# Redesigning an antibody Fv against a VapC family toxin, round by round

Our target is a type II toxin-antitoxin system VapC family toxin from the DPANN group.

Target sequence: MAIFLDASYLLALYNESDTHHKRAVILAEKIDANEYGQTLTSDDVFDEVISVALRKLGKEKARTFGKQIFNSILIVHGNKHLFDSAFRIFNASEYNFSFTDCMSQVIINLAQIQYIATFDKMFEKLDVEVVC

Starting Fv, VH and VL, each numbered sequentially: VH: QVQLTESGPGLVAPSQSLSITCTVSGFSLILFSVHWVRQPPGKGLEWLVVINILDLERYNSALKSRLSISKDNSKSQVFLKMNSLQTDDTAMYYCARLKARYYWGQGTTLTVSS VL: DIELTQSPATLSVTPGDSVSLSCRASQSVGKLLHWYQQKSHESPRLLIKYATTLESGIPSRFSGSGSGTDFTLSINSVETEDFGMYFCQQSASTPLTFGGGTKLEIK

Predicted structure:
Amino acid sequence: MAIFLDASYLLALYNESDTHHKRAVILAEKIDANEYGQTLTSDDVFDEVISVALRKLGKEKARTFGKQIFNSILIVHGNKHLFDSAFRIFNASEYNFSFTDCMSQVIINLAQIQYIATFDKMFEKLDVEVVC
Amino acid sequence: QVQLTESGPGLVAPSQSLSITCTVSGFSLILFSVHWVRQPPGKGLEWLVVINILDLERYNSALKSRLSISKDNSKSQVFLKMNSLQTDDTAMYYCARLKARYYWGQGTTLTVSS
Amino acid sequence: DIELTQSPATLSVTPGDSVSLSCRASQSVGKLLHWYQQKSHESPRLLIKYATTLESGIPSRFSGSGSGTDFTLSINSVETEDFGMYFCQQSASTPLTFGGGTKLEIK
Repeated sequence: MAIFLDASYLLALYNESDTHHKRAVILAEKIDANEYGQTLTSDDVFDEVISVALRKLGKEKARTFGKQIFNSILIVHGNKHLFDSAFRIFNASEYNFSFTDCMSQVIINLAQIQYIATFDKMFEKLDVEVVC
Repeated sequence: QVQLTESGPGLVAPSQSLSITCTVSGFSLILFSVHWVRQPPGKGLEWLVVINILDLERYNSALKSRLSISKDNSKSQVFLKMNSLQTDDTAMYYCARLKARYYWGQGTTLTVSS
Repeated sequence: DIELTQSPATLSVTPGDSVSLSCRASQSVGKLLHWYQQKSHESPRLLIKYATTLESGIPSRFSGSGSGTDFTLSINSVETEDFGMYFCQQSASTPLTFGGGTKLEIK
């Protein structure tokens, strides 16, 4: 079993001022207790978290969030095949998923991941169990 | 409302080929994998094949030489073909979603008989 | 291929009894083990996913336990509508495989 960590979850977890922070901390305790198996995220999610943190919270927070992810979470790196598949989904889907979300969908499918930690309700439309 | 509906020929002679169609509604084949599973009369369930959102196909190795799967995302249809039919291929054939939220079609019966 | 062995093959009970059905995998499937009910001439109905998670709309008298190779489906106070076939299924590897089933029948 495995759980994919989405940007909305990670931003909420690391930013105490986030409206979802308390829920993210409770979920993190379950994840750390191995309730959902292996934890992982993507390089696209890492990029989104750091870029949002830089823009909203400043460089020092962005560095801190980046170090926490880099040192503690397995980051799946894309390749051309994953990228091309994600772009095909992005173009064909009627839903307003970002490219980061489409790459997440590709990784979740390829690695047969059961769970996603996210506060974005759009993931309820996908073939993955949302935990929030 | 999620639905999967199988349609097929019903009766086929031995050595002929099967073509079954799964028509889906309430979800997109771009976002979901679809499986085929069969059940001989009075027996258990046998998984046949999956086609995923990356168009990757994984077959039951015991049947791989006789099976093929394809889909048409624009028609919301998944196609199962099976060659060299024998009487022990007589079964109920289901298409299904088998992850997160599980959905099964009603099935379509195939009888292989002279 | 991962073989799933269900026991007993048949379980005869009176409504109101509590029962446990066993499923054993030939190698570890982690928690990727699911339970179905199937009545005559019907499609399989998912009861439990990921060993322990009750599917939406399934009565709370059903519960699942186990991890790795040994799994149990429990029915607390069997009702007349519960009689039928029960299958386990693993999704840890392809081919996906199903157990041979346990028939729950009225005594």

Every structure and every outcome here is computed, not measured, so real experiments may tell a different story.

## Round 1: VH D55Q and VL K31L

We start with one mutation in each chain. In CDR-H2, D55 forms a salt bridge with the target's R88. In CDR-L1, K31 lies against the target's M1. D55Q removes a negative charge, and K31L swaps a positive charge for a greasy side chain.

Given D55Q and K31L, the model would expect binding that is diminished. Q55 now only grazes R88, while L31 still packs on M1. The likely reason is the lost charge pairing at R88, though the two mutations arrive together. The starting design stays as the template.

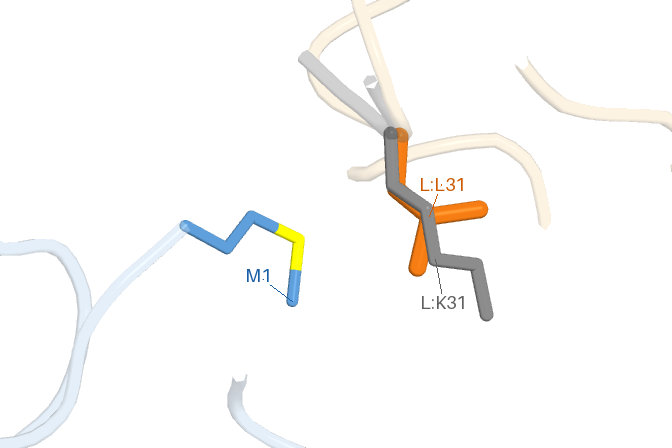
VL K31L beside the target's M1, with the old side chain in gray, the new one in orange and the target in blue. Dashes in these pictures mark polar contacts in a single prediction; a bond that most other predictions lack is treated as absent in the text.

## Round 2: VH L31D and F32Y

Now two neighbors in CDR-H1. L31 sits against Y95 and L126 of the target, and F32 covers L126 and D127. L31D puts a charge where there was a greasy side chain; F32Y adds a hydroxyl to an aromatic ring.

The L31D and F32Y variant is predicted to show much weaker binding than the running best. The model can't place either new side chain with confidence, so there are no new contacts to read. One inference is that a charged aspartate sits poorly against Y95 and L126, but F32Y can't be cleared of blame. The template doesn't change.

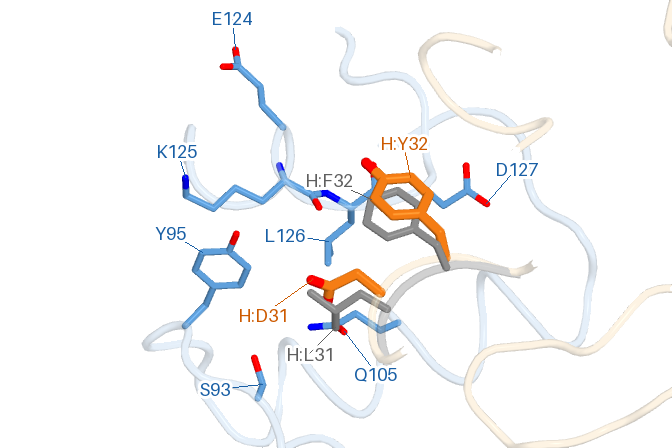
VH L31D and F32Y, laid onto the earlier design's pose, near the target's Y95, L126 and D127.

## Round 3: VH N52G and K99R

N52, in CDR-H2, hydrogen-bonds to the target's N109 and packs on it. K99, in CDR-H3, hydrogen-bonds to the backbone of I113 and D127 and packs on D127. N52G deletes a side chain, and K99R keeps the positive charge on a bulkier group.

It seems that the N52G and K99R variant is predicted to bind the target less strongly than the running best. R99 keeps all of the lysine's contacts and adds the backbone of I108. G52 has no steady contact, and nearby L54 shifts from V106 and L110 to S85 and I89. Glycine has no side chain to offer N109, which may be the cost here. We go on from the same template.

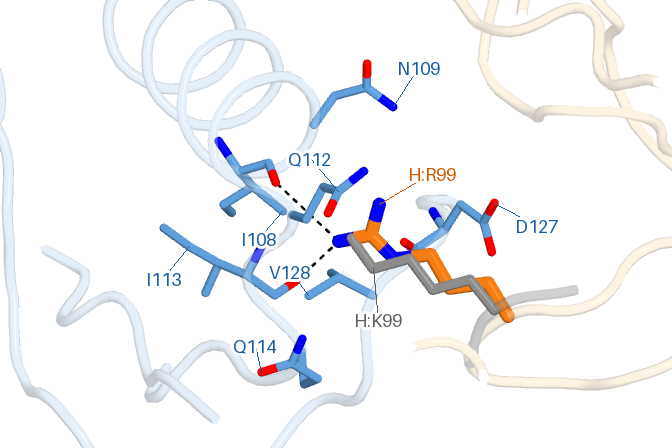
VH K99R among the target's I108, I113 and D127.

## Round 4: VH I30T and R101P

I30, in CDR-H1, packs on I89 and A92, on a helix of the target. R101, in CDR-H3, hydrogen-bonds to the backbone of E124. I30T trades a greasy side chain for a smaller, more polar one, and R101P swaps a long charged side chain for a rigid ring.

Introducing I30T and R101P is predicted to lower binding to the target, and by a lot. Again the model gives no trustworthy position for either residue. Proline can't reproduce arginine's side-chain hydrogen bond, and threonine is a poorer greasy partner, but we can't say which matters more. The template holds.

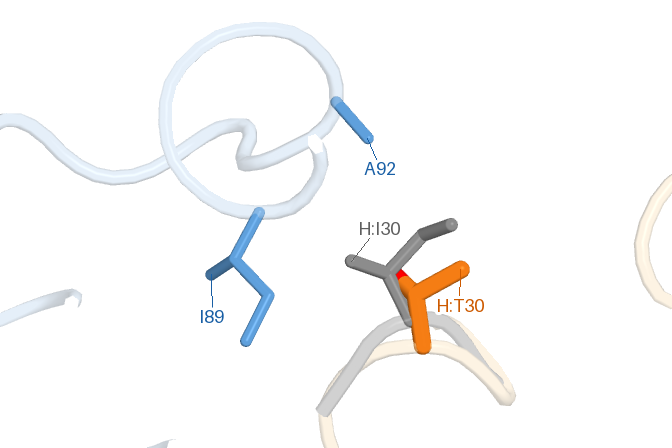
VH I30T beside the target's I89 and A92.

## Round 5: VH I53H and L54F

Back to CDR-H2. I53 packs on N109, and L54 reaches V106 and L110. I53H brings in a polar ring, and L54F a larger, greasy one.

Given I53H and L54F, the model would expect binding that is strongly diminished. And yet both newcomers look busy: H53 hydrogen-bonds to N109 and packs on it, while F54 touches S85, I89, V106 and L110. The losses are next door, where N52 lets go of N109 and, over in VL, L32 leaves M1. Perhaps the added bulk displaces its neighbors. The template is still the starting design.

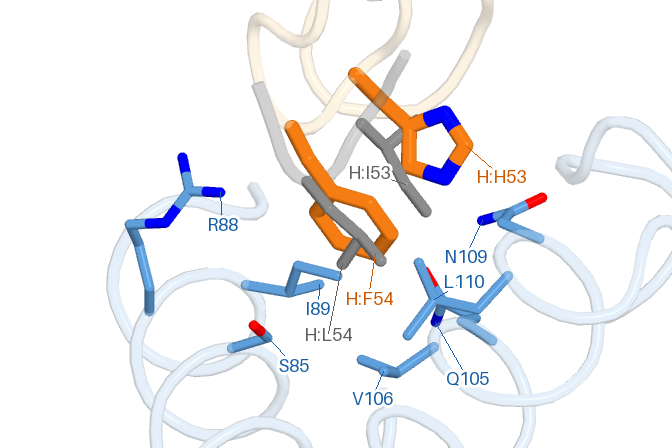
VH I53H and L54F around the target's I89, V106, N109 and L110.

## Round 6: VH L31H and R58Y

We return to position 31, where L31 packs on Y95 and L126. This time the change is to histidine, an aromatic ring that can also hydrogen-bond. Its companion is R58Y in CDR-H2, where R58 has no steady contact with the target.

The L31H and R58Y variant is predicted to show stronger binding than the running best. H31 keeps Y95 and L126, adds F97, and hydrogen-bonds to S93 and Q105. Y58 still touches nothing steadily. Nearby, I30 gains S93, I53 gains Q105, and the backbone of S33 hydrogen-bonds to D127. A side chain both aromatic and polar seems to suit this mixed patch, although Y58 may contribute in ways the contacts don't show. Both mutations are carried forward in a new template.

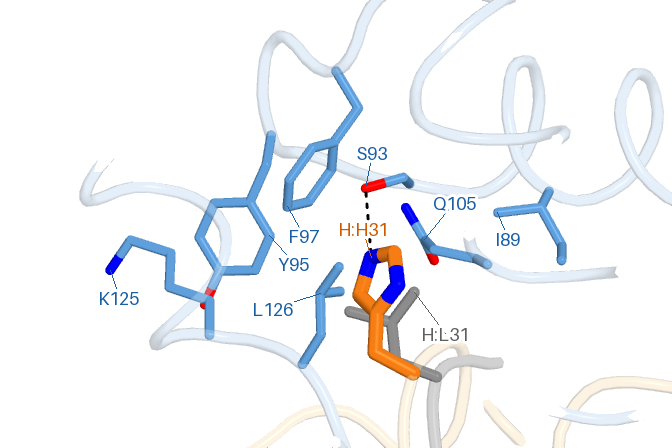
VH L31H among the target's S93, Y95, F97, Q105 and L126.

## Round 7: VH K99R and VL L32V

K99R comes back, now on the new template, where K99 still holds the backbone of I113 and D127. Alongside it is L32V in CDR-L1. L32 packs on M1 and Q114, and valine is a shorter greasy side chain.

It seems that the K99R and L32V variant is predicted to bind the target less strongly than the running best. R99 repeats the lysine's contacts exactly, while V32 only brushes M1. The smaller side chain may simply reach less of the target, but the pair isn't separated here. The round 6 design remains the template.

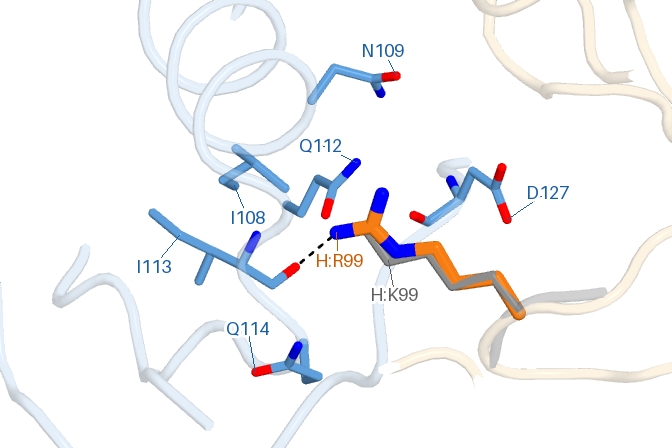
VH K99R near the target's I113, Q114 and D127.

## Round 8: VH I53V and R101N

I53 now packs on I89, Q105 and N109. I53V trims it slightly. R101 has no steady contact in this template, and R101N makes it shorter and neutral.

Introducing I53V and R101N is predicted to leave binding to the target intact. V53 keeps I89 and N109 but loses Q105, and N101 just skims E124. N52 loses its side-chain contacts with N109, while S33 and H31 both hydrogen-bond to D127. These gains and losses may offset each other. The template stays put.

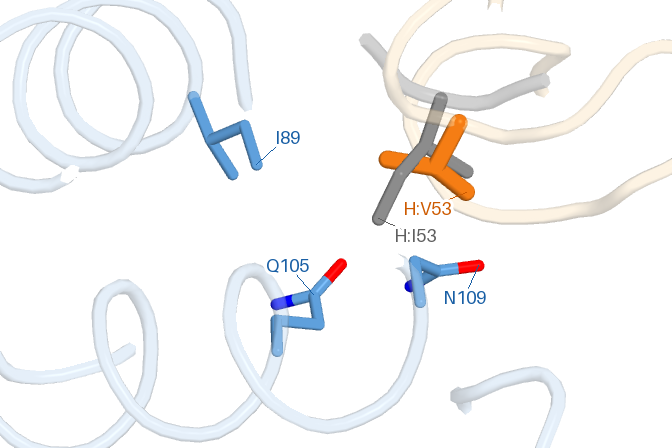
VH I53V beside the target's I89, Q105 and N109.

## Round 9: VH S33T and I53V

I53V appears again, this time with S33T in CDR-H1. The backbone of S33 hydrogen-bonds to D127, and threonine adds only a methyl group.

Given S33T and I53V, the model would expect binding that is unaltered. T33 keeps the backbone hydrogen bond, and V53 keeps only N109. Both changes are small and conservative, which fits the quiet result. We keep the template.

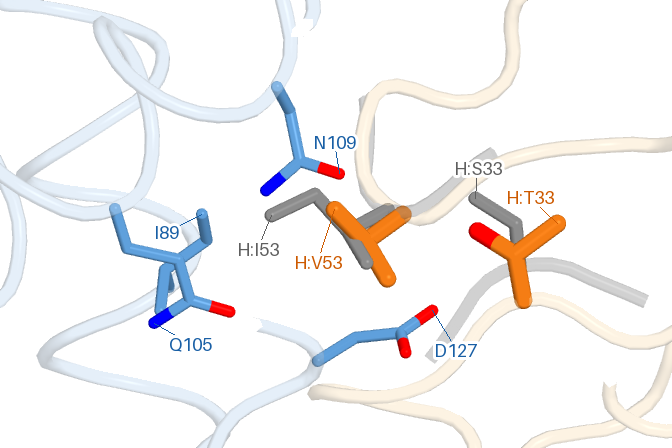
VH S33T and I53V near the target's I89, Q105, N109 and D127.

## Round 10: VH K99N and VL K49H

Two lysines change at once. K99 makes its familiar contacts with I113 and D127. K49, a framework residue in VL, forms a salt bridge with the target's E129. K99N is shorter and neutral; K49H replaces the lysine with a ring that is mostly uncharged at neutral pH.

The K99N and K49H variant is predicted to show weaker binding than the running best. N99 holds on to D127 but loses I113, and H49 has no steady contact. Losing positive charge near D127 and E129 is a plausible cause, with the two shares unknown. The template is unchanged.

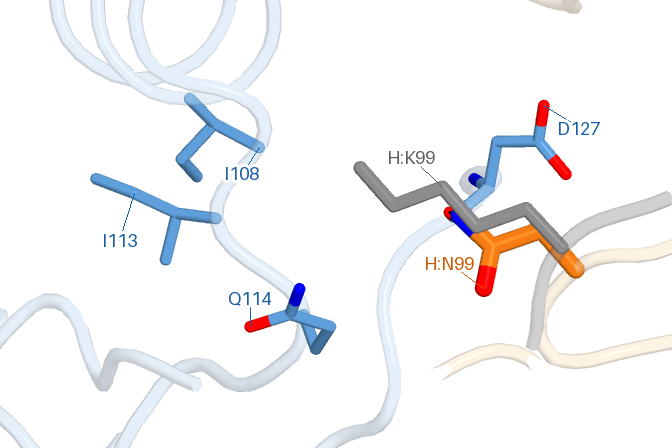
VH K99N near the target's I113, Q114 and D127.

## Round 11: VH N52S and VL Y50M

N52 hydrogen-bonds to N109 and packs on it. Y50, in CDR-L2, packs on M1, Q114 and Y115. N52S is a smaller polar side chain, and Y50M exchanges an aromatic ring for a flexible, greasy chain.

It seems that the N52S and Y50M variant is predicted to bind the target less strongly than the running best. S52 keeps the hydrogen bond but not the packing. M50 stays on Y115, picks up E129, and gives up M1 and Q114. K99 also loses its backbone hydrogen bonds, and A100 leaves V128. The smaller serine may cover N109 less well, but the changes in CDR-H3 could matter just as much. No change to the template.

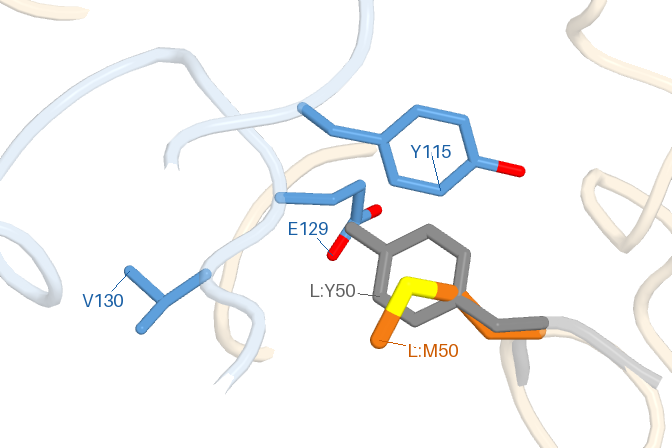
VL Y50M near the target's Y115 and E129, with the old binder laid onto the new pose.

## Round 12: VH S33K and L54F

L54 packs on V106, N109 and L110, and L54F revisits the larger ring. S33K puts a long, charged side chain where serine's backbone bonds to D127.

Introducing S33K and L54F is predicted to lower binding to the target, again by a large margin. F54 keeps all of the leucine's contacts and adds S85, but K33 barely meets D127 and N52 loses N109. Extra bulk at both positions may be hard to accommodate. The template survives.

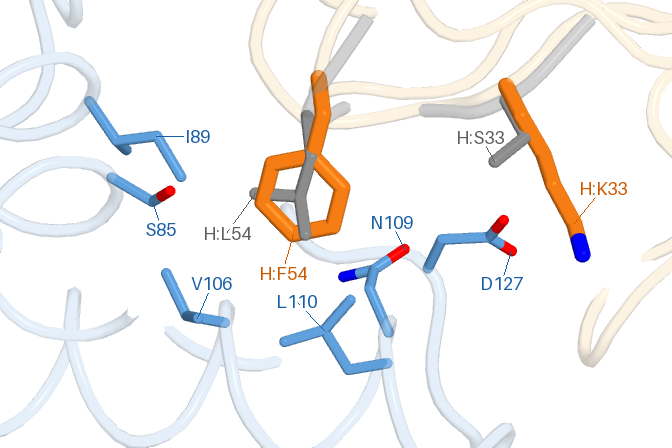
VH S33K and L54F around the target's V106, N109, L110 and D127.

## Round 13: VH I53L and VL L32F

I53L keeps the same atoms in a different branching pattern. L32F puts an aromatic ring where leucine packs on M1 and Q114.

Given I53L and L32F, the model would expect binding that is diminished. L53 keeps N109 but loses I89 and Q105. F32 retains both of its contacts, while Y50 leaves Y115 and S33 drops its bond to D127. Leucine's different shape may fit less well at 53. The template remains the round 6 design.

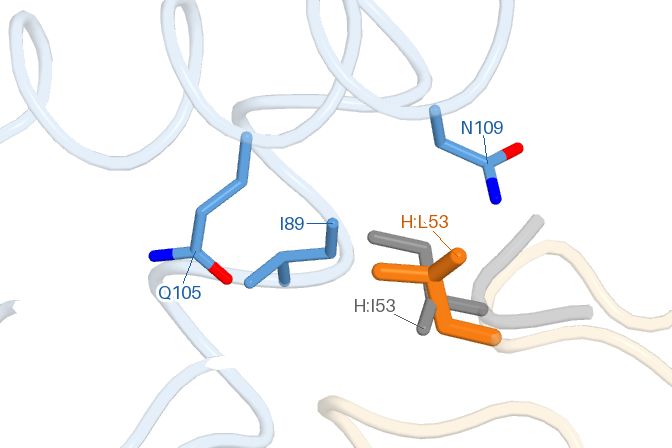
VH I53L near the target's I89, Q105 and N109.

## Round 14: VL L32G and Y50R

Both mutations are in VL. L32G removes the side chain that packs on M1 and Q114. Y50R replaces the tyrosine on M1, Q114 and Y115 with a long positive charge.

The L32G and Y50R variant is predicted to show binding on par with the running best. G32 hardly contacts Y115, while R50 forms a salt bridge with E129 and packs on it. That new charge pairing may pay for the lost packing. With no gain, the template carries on.

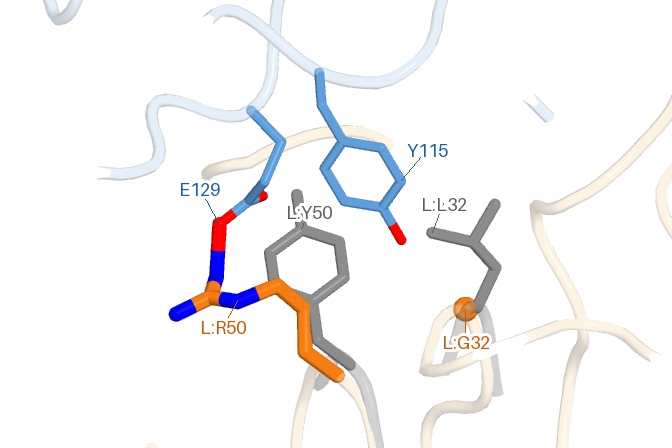
VL L32G and Y50R near the target's Y115 and E129, with the old binder laid onto the new pose.

## Round 15: VH R101D and VL L32V

L32V returns, without K99R this time. L32 packs on M1 and Q114. Its partner is R101D, a charge reversal at a position with no steady contact.

It seems that the R101D and L32V variant is predicted to bind the target more strongly than the running best. V32 packs on M1, Q114 and Y115. D101 barely reaches E124, and since both are negative, that contact doesn't explain the gain. Elsewhere, L56 now packs on L110 and Y58 on Q112, while N52 switches to the backbone of N109. The credit remains shared, and both mutations join the template.

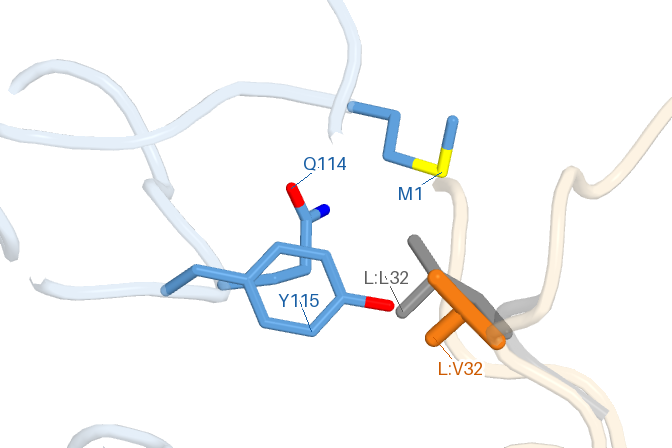
VL L32V near the target's M1, Q114 and Y115, with the old binder laid onto the new pose.

## The final design

This is the best design overall, predicted to bind far more strongly than the start. It carries L31H, R58Y and R101D in VH, and L32V in VL.

Final Fv, VH and VL: VH: QVQLTESGPGLVAPSQSLSITCTVSGFSLIHFSVHWVRQPPGKGLEWLVVINILDLEYYNSALKSRLSISKDNSKSQVFLKMNSLQTDDTAMYYCARLKADYYWGQGTTLTVSS VL: DIELTQSPATLSVTPGDSVSLSCRASQSVGKVLHWYQQKSHESPRLLIKYATTLESGIPSRFSGSGSGTDFTLSINSVETEDFGMYFCQQSASTPLTFGGGTKLEIK

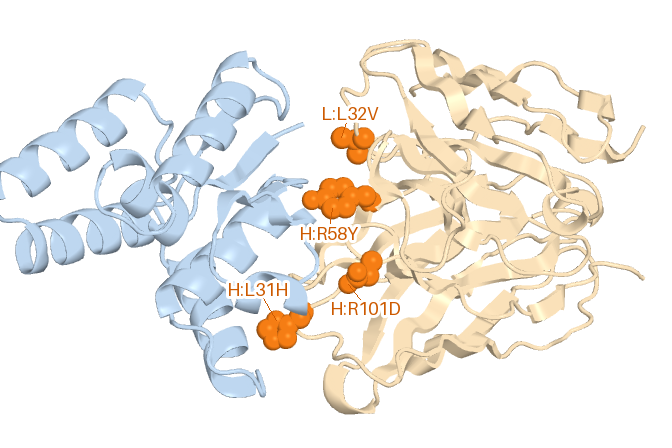
The whole final complex, with the target in pale blue, the binder in pale orange and the side chains that differ from the start as orange spheres.

## What this target wants from a binder

The predictions favor a VH-led interface. At VH 31, they favor histidine, which packs on Y95, F97 and L126 while hydrogen-bonding to S93 and Q105; aspartate came with a steep predicted loss. Keep greasy I30 on the I89 and A92 helix, and F32 on L126, though their replacements were tested only in pairs.

In CDR-H2, leucine at 54 looks safest: phenylalanine appeared in two steep predicted losses, despite making more contacts. Isoleucine or valine suits 53. Asparagine at 52 is the sensible default, since glycine and serine each came with a predicted loss, but its exact grip on N109 varies. Small residues suit VH 33.

Lysine is favored at VH 99. Arginine accompanied two predicted losses and asparagine one. L32V, arginine's partner in round 7, later joined a predicted gain, which shifts suspicion toward arginine without proving it. VH 101 accepts asparagine or aspartate, while proline is best avoided.

In VL, positive charge suits the acidic edge: K49 pairs with E129, and in the final model K31 pairs with E35. Position 50 takes tyrosine, and perhaps arginine. Position 32 is forgiving, with valine in the final design.

The broad lesson is to match greasy with greasy and charge with opposite charge, and to be wary of added bulk, even when it brings new contacts.